# Shaping a nanobody against a MerR family regulator

The nanobody covered a helical surface of a MerR HTH family regulatory protein from Bacteroidota, where hydrophobic side chains lie beside charged ones. All structures and binding changes described here were computed, and none was confirmed by measurement.

Target sequence: METNKMILVEQFCSNCDINFSFIEALNENGVIEIVVVEDKKYILNEQLKTLERAIQFHYELNINIEGIDVIHNLLHQIDDLQEELRAANNKLKAFNIDE

Starting nanobody: QVQLQESGGGLVQAGGSLRLSCAASGTTSIIFEMGWYRQAPGKERELVAGISFFGITNYADSVKSRFTISRDNAKNTVYLQMNSLKPEDTAVYYCAAENLFLPGLLYWGQGTQVTVSS

Predicted starting complex, target first:
Amino acid sequence: METNKMILVEQFCSNCDINFSFIEALNENGVIEIVVVEDKKYILNEQLKTLERAIQFHYELNINIEGIDVIHNLLHQIDDLQEELRAANNKLKAFNIDE
Amino acid sequence: QVQLQESGGGLVQAGGSLRLSCAASGTTSIIFEMGWYRQAPGKERELVAGISFFGITNYADSVKSRFTISRDNAKNTVYLQMNSLKPEDTAVYYCAAENLFLPGLLYWGQGTQVTVSS
Repeated sequence: METNKMILVEQFCSNCDINFSFIEALNENGVIEIVVVEDKKYILNEQLKTLERAIQFHYELNINIEGIDVIHNLLHQIDDLQEELRAANNKLKAFNIDE
Repeated sequence: QVQLQESGGGLVQAGGSLRLSCAASGTTSIIFEMGWYRQAPGKERELVAGISFFGITNYADSVKSRFTISRDNAKNTVYLQMNSLKPEDTAVYYCAAENLFLPGLLYWGQGTQVTVSS
């Protein structure tokens, strides 16, 4: 299929034997974003790894959609804290340099 | 904790083939993507090939069509079939695995030497 920007969800689910309703649940919880073009559902290629991780959480580790949502939010919190830490460290470096 | 053990390296003449294997052990349930990197003397380590848990592959342009990556999830093992080898493929080949929960966190093997003689 095309290797550009978007992946057809129907084809992905068929190829990987994934329940389409699970993908819709991920979208409803904000884990991934589904884009509709001409009545077909797609995801952006940049989201493929996020989708694959969520699928592995569910089918390999038996984590339900509620648990995946918690993991997703916790990972966002970790990213935010790491950014705050990086910003704080940059401020410390600027202070030491300006002294 | 994930341990990766490479095997299959060696000396081969140009045009020949080698098959690398990398077996993961330890907490293998936290492995997402696996792949191969290589580092030639005086050069930076570069991605050769990667494969997702679901079998989606990617390759460096320099090895596309000559190398094939595959994965056996039941054995937590990744393979790199290297065909039509060239002297410029000479490098230490490292197996790598990406953490399932922490994108960008990689586990590394010790490396296996591949030498392609002209």

Numbering is sequential along each chain, with no antibody scheme. Swaps always refer to the binder, and each candidate was built on the baseline, the best design so far.

## Candidate 1

F32P replaced a CDR1 ring lying against target Lys49, Glu52 and Arg53. F54M changed CDR2 beside target Cys16, Glu52 and Ile55, and L100E changed CDR3 beside target Arg53, Gln56 and Phe57. The variant was dropped, with far worse predicted binding. No reliable pose emerged; proline may have distorted its loop, or glutamate been costly to bury.

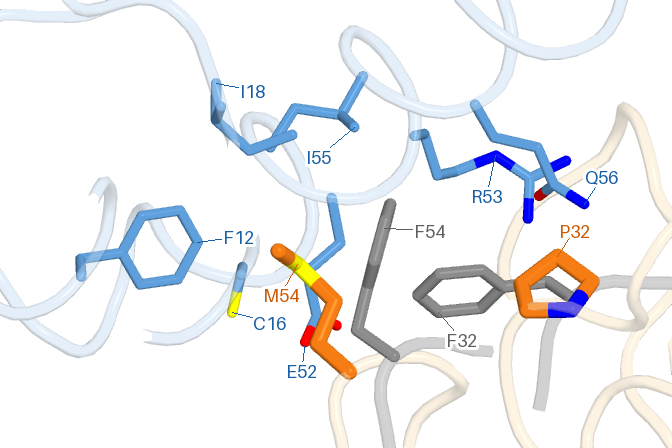
F54M and F32P near target Cys16, Glu52, Arg53 and Ile55, with old side chains gray, new ones orange and target residues blue. In every panel, a dashed line is a polar contact in that particular model; some don't hold up in repeat predictions, and the text doesn't count them.

## Candidate 2

In CDR3, N99D altered a residue whose backbone hydrogen-bonded to target Arg53, and F101L removed a ring touching target Phe57 and Leu61. This binder roughly matched the baseline in predicted binding and was not adopted. The backbone bond survived, and the leucine touched only target Phe57, suggesting the ring was dispensable.

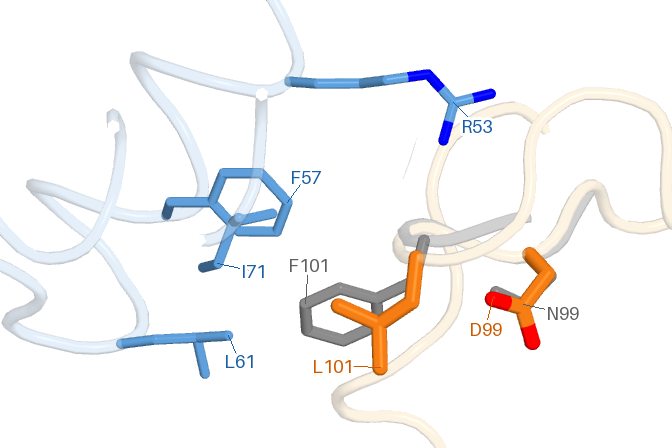
F101L and N99D near target Arg53, Phe57 and Leu61.

## Candidate 3

F32V and L100I changed residues flanking target Arg53. I56L altered CDR2 against target Phe12 and Leu48, and L102V a CDR3 residue grazing target Arg53 and Leu75. The predicted binding call was a large loss. The binder could not be placed confidently, leaving the cause unresolved.

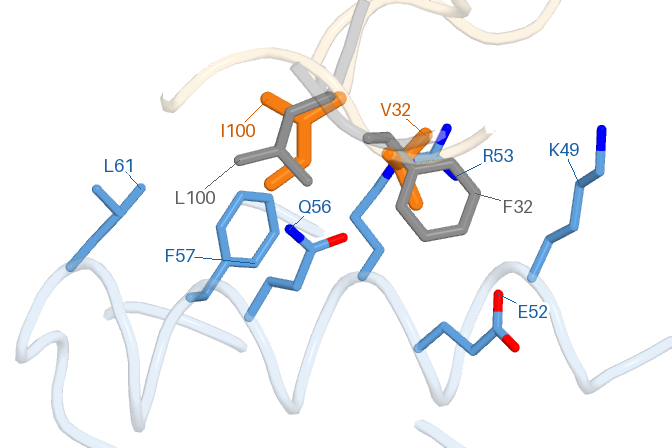
L100I and F32V near target Lys49, Arg53 and Phe57.

## Candidate 4

In CDR2, S52R replaced a serine hydrogen-bonded to target Glu52, and I56F enlarged the residue against target Phe12 and Leu48. With both applied, predicted binding went up, and this became the baseline.

Binder Arg52 formed a salt bridge with target Glu52 and lay against target Lys49 despite their like charges. Binder Phe56 kept the hydrophobic contacts and also reached target Glu52. Charge pairing, broader packing or both may have helped.

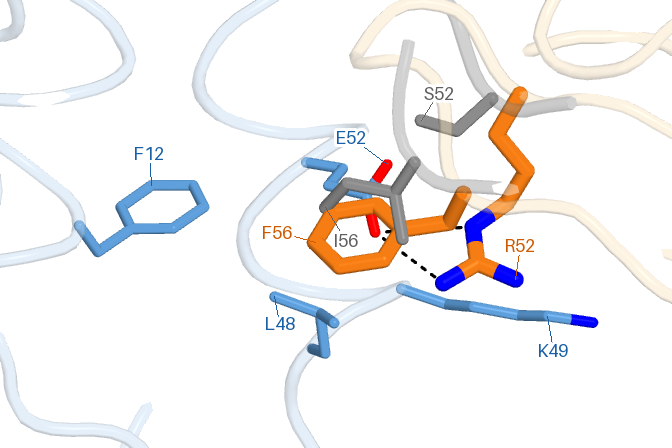
I56F and S52R near target Phe12, Leu48, Lys49 and Glu52.

## Candidate 5

F32Y and F54M changed rings touching target Glu52. F101W enlarged one that now contacted target Phe57, Leu61, Ile63 and Ile71. Predicted affinity stood far below the baseline's.

The tyrosine added a hydrogen bond to target Glu52, the methionine kept the same neighbors, and the tryptophan lost target Ile63 and Ile71. Poorer packing may have outweighed the new bond.

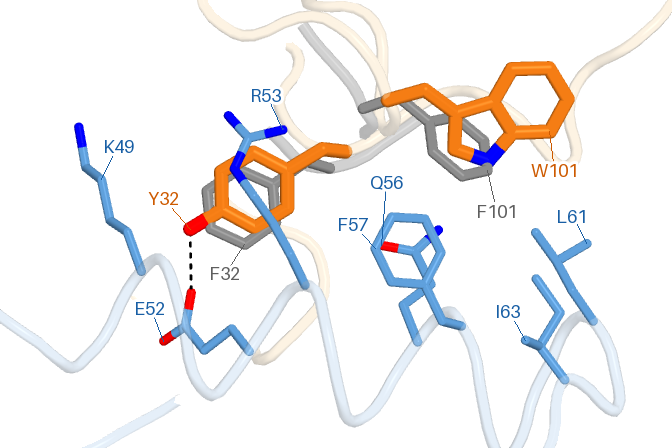
F32Y and F101W near target Glu52, Phe57, Leu61 and Ile63.

## Candidate 6

F32Y added a hydroxyl beside target Glu52, and F53Y another in CDR2, beside target Gln56 and Glu60. F101R replaced the ring on target Phe57, and L102M a leucine skimming target Leu75. This form was predicted to grip far less tightly. Without a dependable pose, no swap could be singled out.

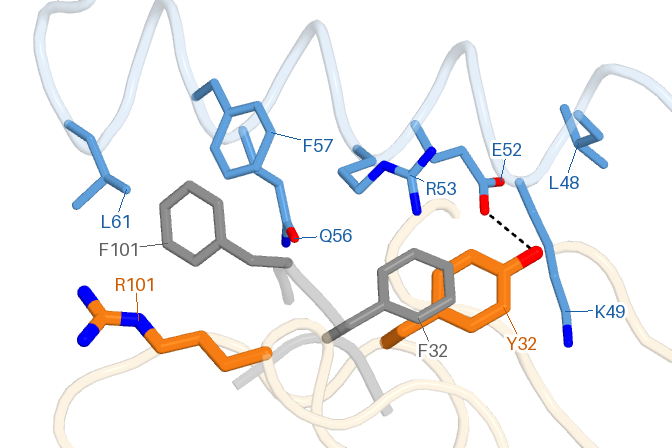
F32Y and F101R near target Glu52, Arg53, Phe57 and Leu61.

## Candidate 7

S29R lengthened a CDR1 residue that only brushed target Gln56 and Leu61. F54L trimmed the side chain on target Cys16, Glu52 and Ile55, and L100V the one on target Arg53, Gln56 and Phe57. The variant was a keeper, predicted to bind better, and became the baseline.

Binder Arg29 rested against target Glu60 and Leu61, hydrogen-bonding to the former's backbone and, through its own backbone, to target Gln56. Binder Leu54 traded target Cys16 for Phe12, while binder Val100 kept its neighbors but lost the backbone bond to target Arg53. The new arginine's reach is a plausible, unisolated explanation.

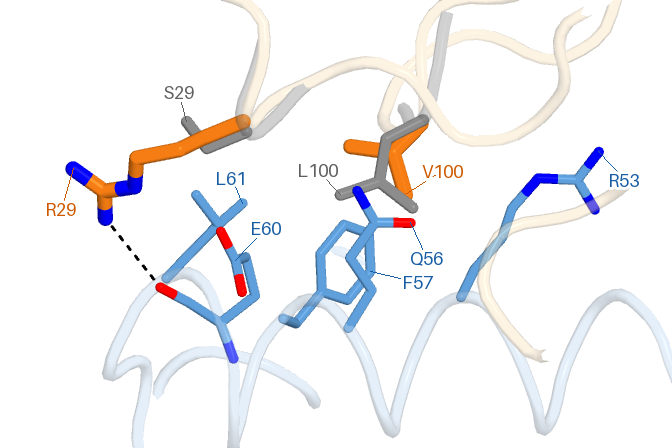
L100V and S29R near target Arg53, Gln56, Glu60 and Leu61.

## Candidate 8

F53R replaced the ring on target Gln56 and Glu60, and F101R the ring on target Phe57, Leu61, Ile63 and Ile71. N99D and L105Y changed CDR3 residues then lacking stable contacts. This binder was predicted to outbind the baseline, and all four swaps were carried forward.

Binder Arg53 touched target Gln56, binder Arg101 merely grazed target Leu75, and the other two stayed uninvolved. Binder Arg29 also lost its packing on target Glu60, as did binder Leu54 on target Ile55. These sparser contacts do not explain the gain.

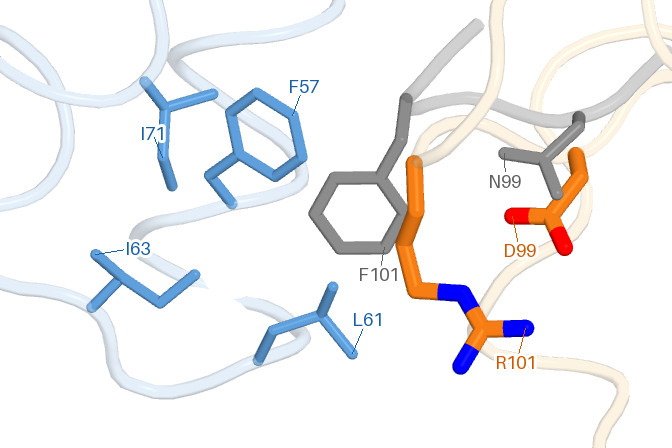
F101R and N99D near target Phe57, Leu61, Ile63 and Ile71.

## Candidate 9

I31L changed a CDR1 residue whose backbone bonded to target Gln56. F32I removed the ring on target Lys49, Glu52 and Arg53, and R52K the arginine paired with target Glu52. The computed call was a large loss of binding.

The isoleucine kept the ring's neighbors, but the lysine made no salt bridge. Binder positions 29 and 31 lost their bonds to target Gln56, and binder Glu98 its bridge to target Arg53. New contacts, including binder Glu33 pairing with target Lys49, apparently could not compensate.

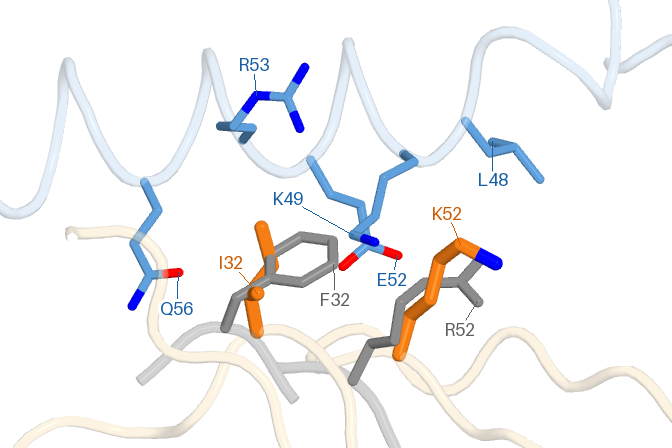
F32I and R52K near target Lys49, Glu52 and Arg53.

## Candidate 10

I31T altered the residue bonded to target Gln56, F56V shrank the ring on target Phe12, Leu48 and Glu52, and E98W replaced the CDR3 partner of target Arg53. With these applied, predicted binding fell steeply. No trustworthy pose remained; losing both a charge pair and hydrophobic bulk may have contributed.

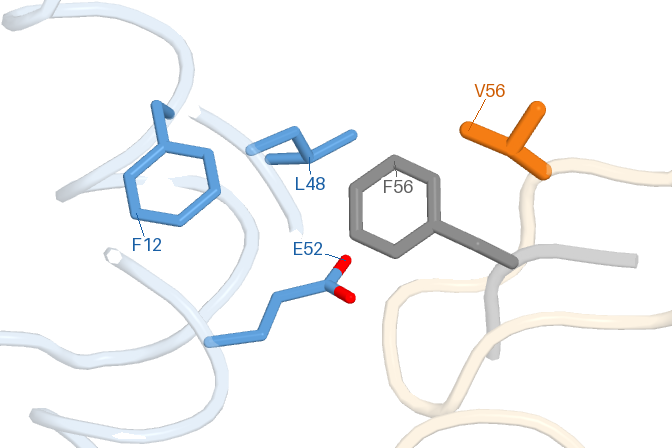
F56V near target Phe12, Leu48 and Glu52.

## Candidate 11

F32H put a more polar ring at the contact with target Lys49, Glu52 and Arg53, while L54G removed a side chain touching target Glu52. Modelled affinity stood far below the baseline's. Placement was uncertain, but reduced nonpolar surface and a more flexible CDR2 are possible causes.

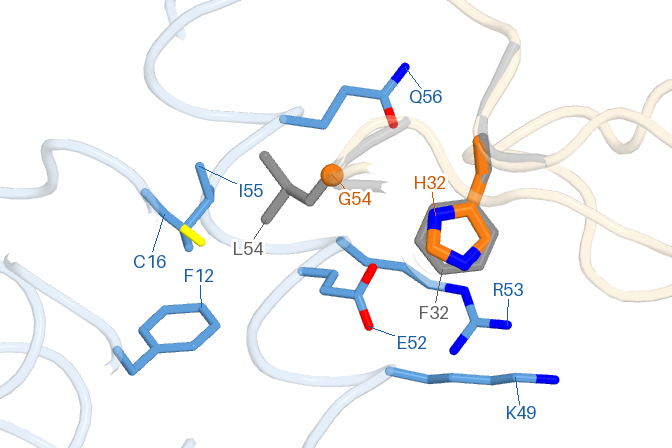
F32H and L54G, laid onto the earlier design's pose, near target Lys49, Glu52 and Arg53.

## Candidate 12

I31T again changed the residue bonded to target Gln56, and R52D reversed the charge facing target Glu52. This form was expected to hold the target far less tightly. No convincing pose was found, though aspartate would plausibly repel that glutamate.

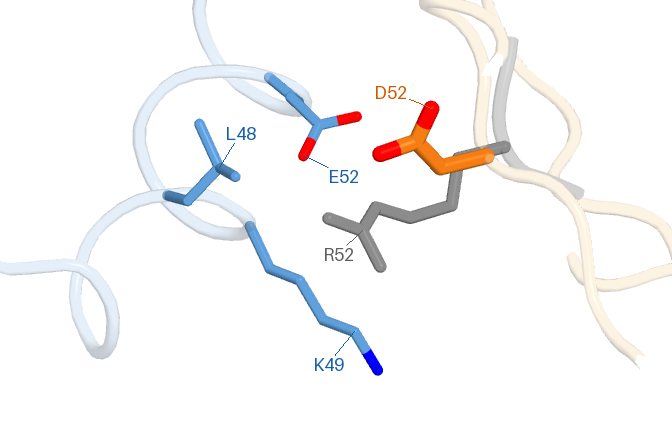
R52D, laid onto the earlier design's pose, near target Leu48, Lys49 and Glu52.

## Candidate 13

R29K changed the residue contacting target Gln56 and Leu61, while F32I, V100T and CDR3's P103R replaced residues resting on target Arg53. The variant was dropped, predicted to bind far worse. Its pose was unresolved; exchanging nonpolar packing around a target arginine for polarity and like charge may have hurt.

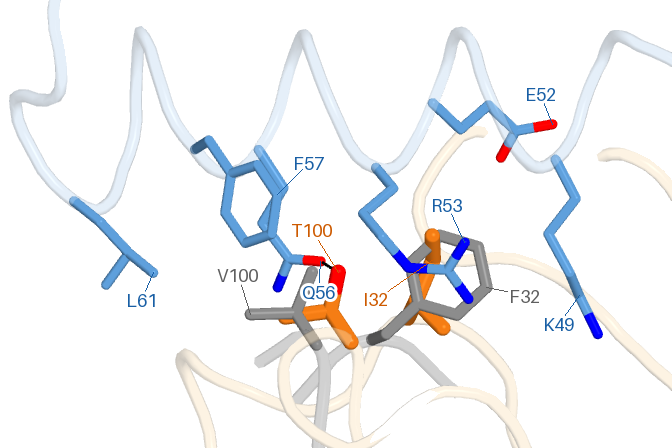
V100T and F32I near target Arg53, Gln56 and Phe57.

## Candidate 14

L54V shortened the residue on target Glu52, and F56W enlarged the ring on target Phe12, Leu48 and Glu52. This binder was predicted to underperform the baseline by a wide margin.

The valine touched target Cys16 and Glu52, while the tryptophan gained target Ile7 but lost Glu52. Both remained hydrophobic, so shape was probably the difficulty.

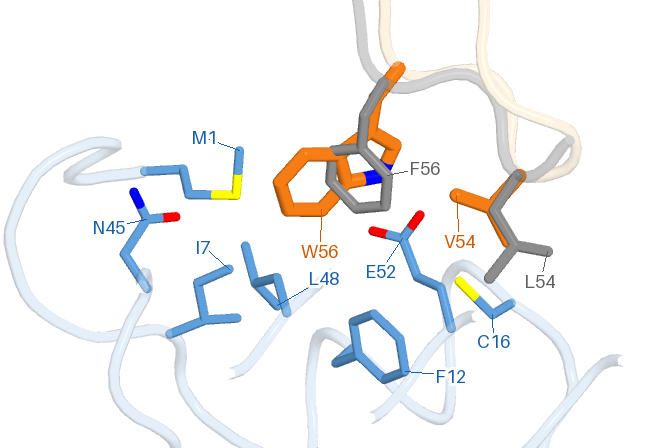
F56W and L54V near target Ile7, Phe12, Cys16, Leu48 and Glu52.

## Candidate 15

F32M, L54V and F56I changed side chains surrounding target Glu52, and R101N one at the edge of target Leu75. The binding prediction was a large loss. No pose was secure, but the flat faces of the two rings may have been hard to replace.

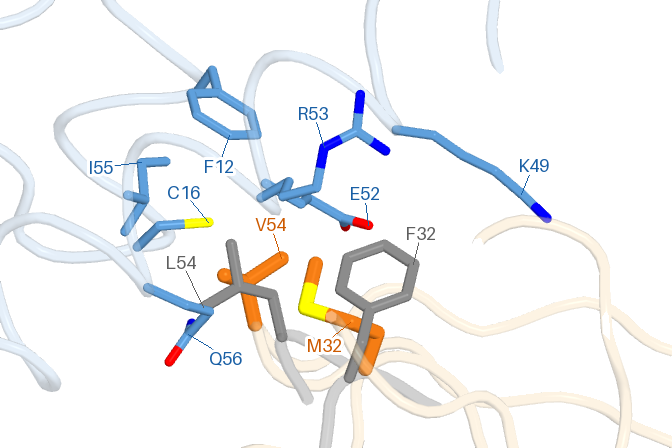
F32M and L54V near target Lys49, Glu52 and Arg53.

## Candidate 16

R29L replaced the arginine at target Gln56 and Leu61, and L54A cut back the leucine on target Glu52. With both applied, computed binding went sharply down. The binder's position was unclear; shorter side chains may have left either contact out of reach.

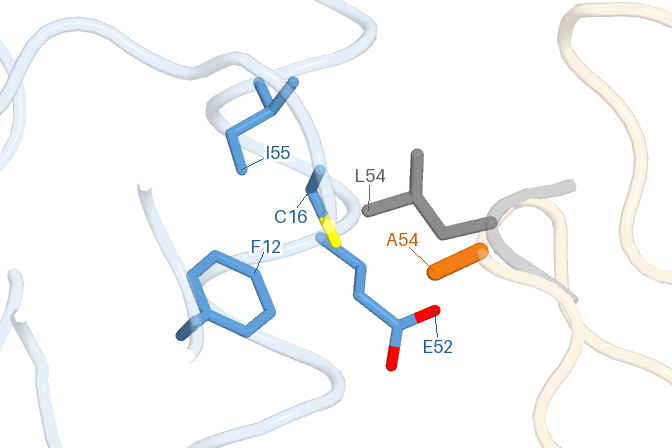
L54A, laid onto the earlier design's pose, near target Phe12, Cys16, Glu52 and Ile55.

## Candidate 17

F32Q and E98A removed a ring and a salt bridge at target Arg53. L54F restored the original residue beside target Glu52, and R101T changed one brushing target Leu75. This form was predicted to grip far more weakly.

Binder Phe54 regained target Cys16 and Ile55, but the glutamine only grazed target Gln56, and the threonine target Leu61. Binder Ala98 made no lasting contact, and binder Pro103 left target Arg53. Losing the cluster around that arginine probably mattered.

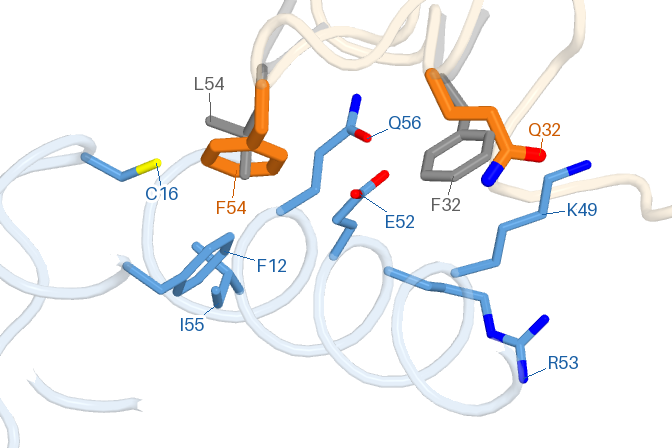
L54F and F32Q near target Cys16, Glu52, Ile55 and Gln56.

## What the predictions favor

Candidate 8 was the overall best, with a confidently modelled interface and far better predicted binding than the start. It carried S29R, S52R, F53R, F54L, I56F, N99D, L100V, F101R and L105Y.

Final sequence: QVQLQESGGGLVQAGGSLRLSCAASGTTRIIFEMGWYRQAPGKERELVAGIRRLGFTNYADSVKSRFTISRDNAKNTVYLQMNSLKPEDTAVYYCAAEDVRLPGYLYWGQGTQVTVSS

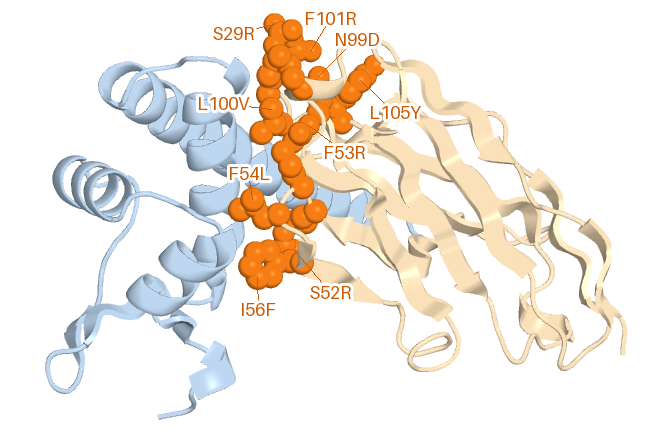
The final complex, with the target pale blue, the binder pale orange and side chains differing from the start as orange spheres.

The predictions favor surrounding target Glu52 and Arg53 with opposite charges and close packing. Binder Arg52 and Glu98 supplied the respective salt bridges, binder Phe32 lay across both target residues, and binder Val100 and Pro103 flanked the arginine. On one side, binder Phe56 covered target Phe12 and Leu48, with a medium-sized leucine nearby at binder position 54. On the other, the backbones of binder Arg29 and Ile31 held target Gln56. Binder positions 53 and 101 did not need aromatic rings.

Because swaps always came in groups, individual preferences remain inferences. Still, every candidate replacing binder Phe32 fared far worse. The predictions also argue against removing either salt bridge, shrinking binder position 54 below leucine, making position 100 polar, or exchanging binder Phe56 for a smaller or bulkier side chain.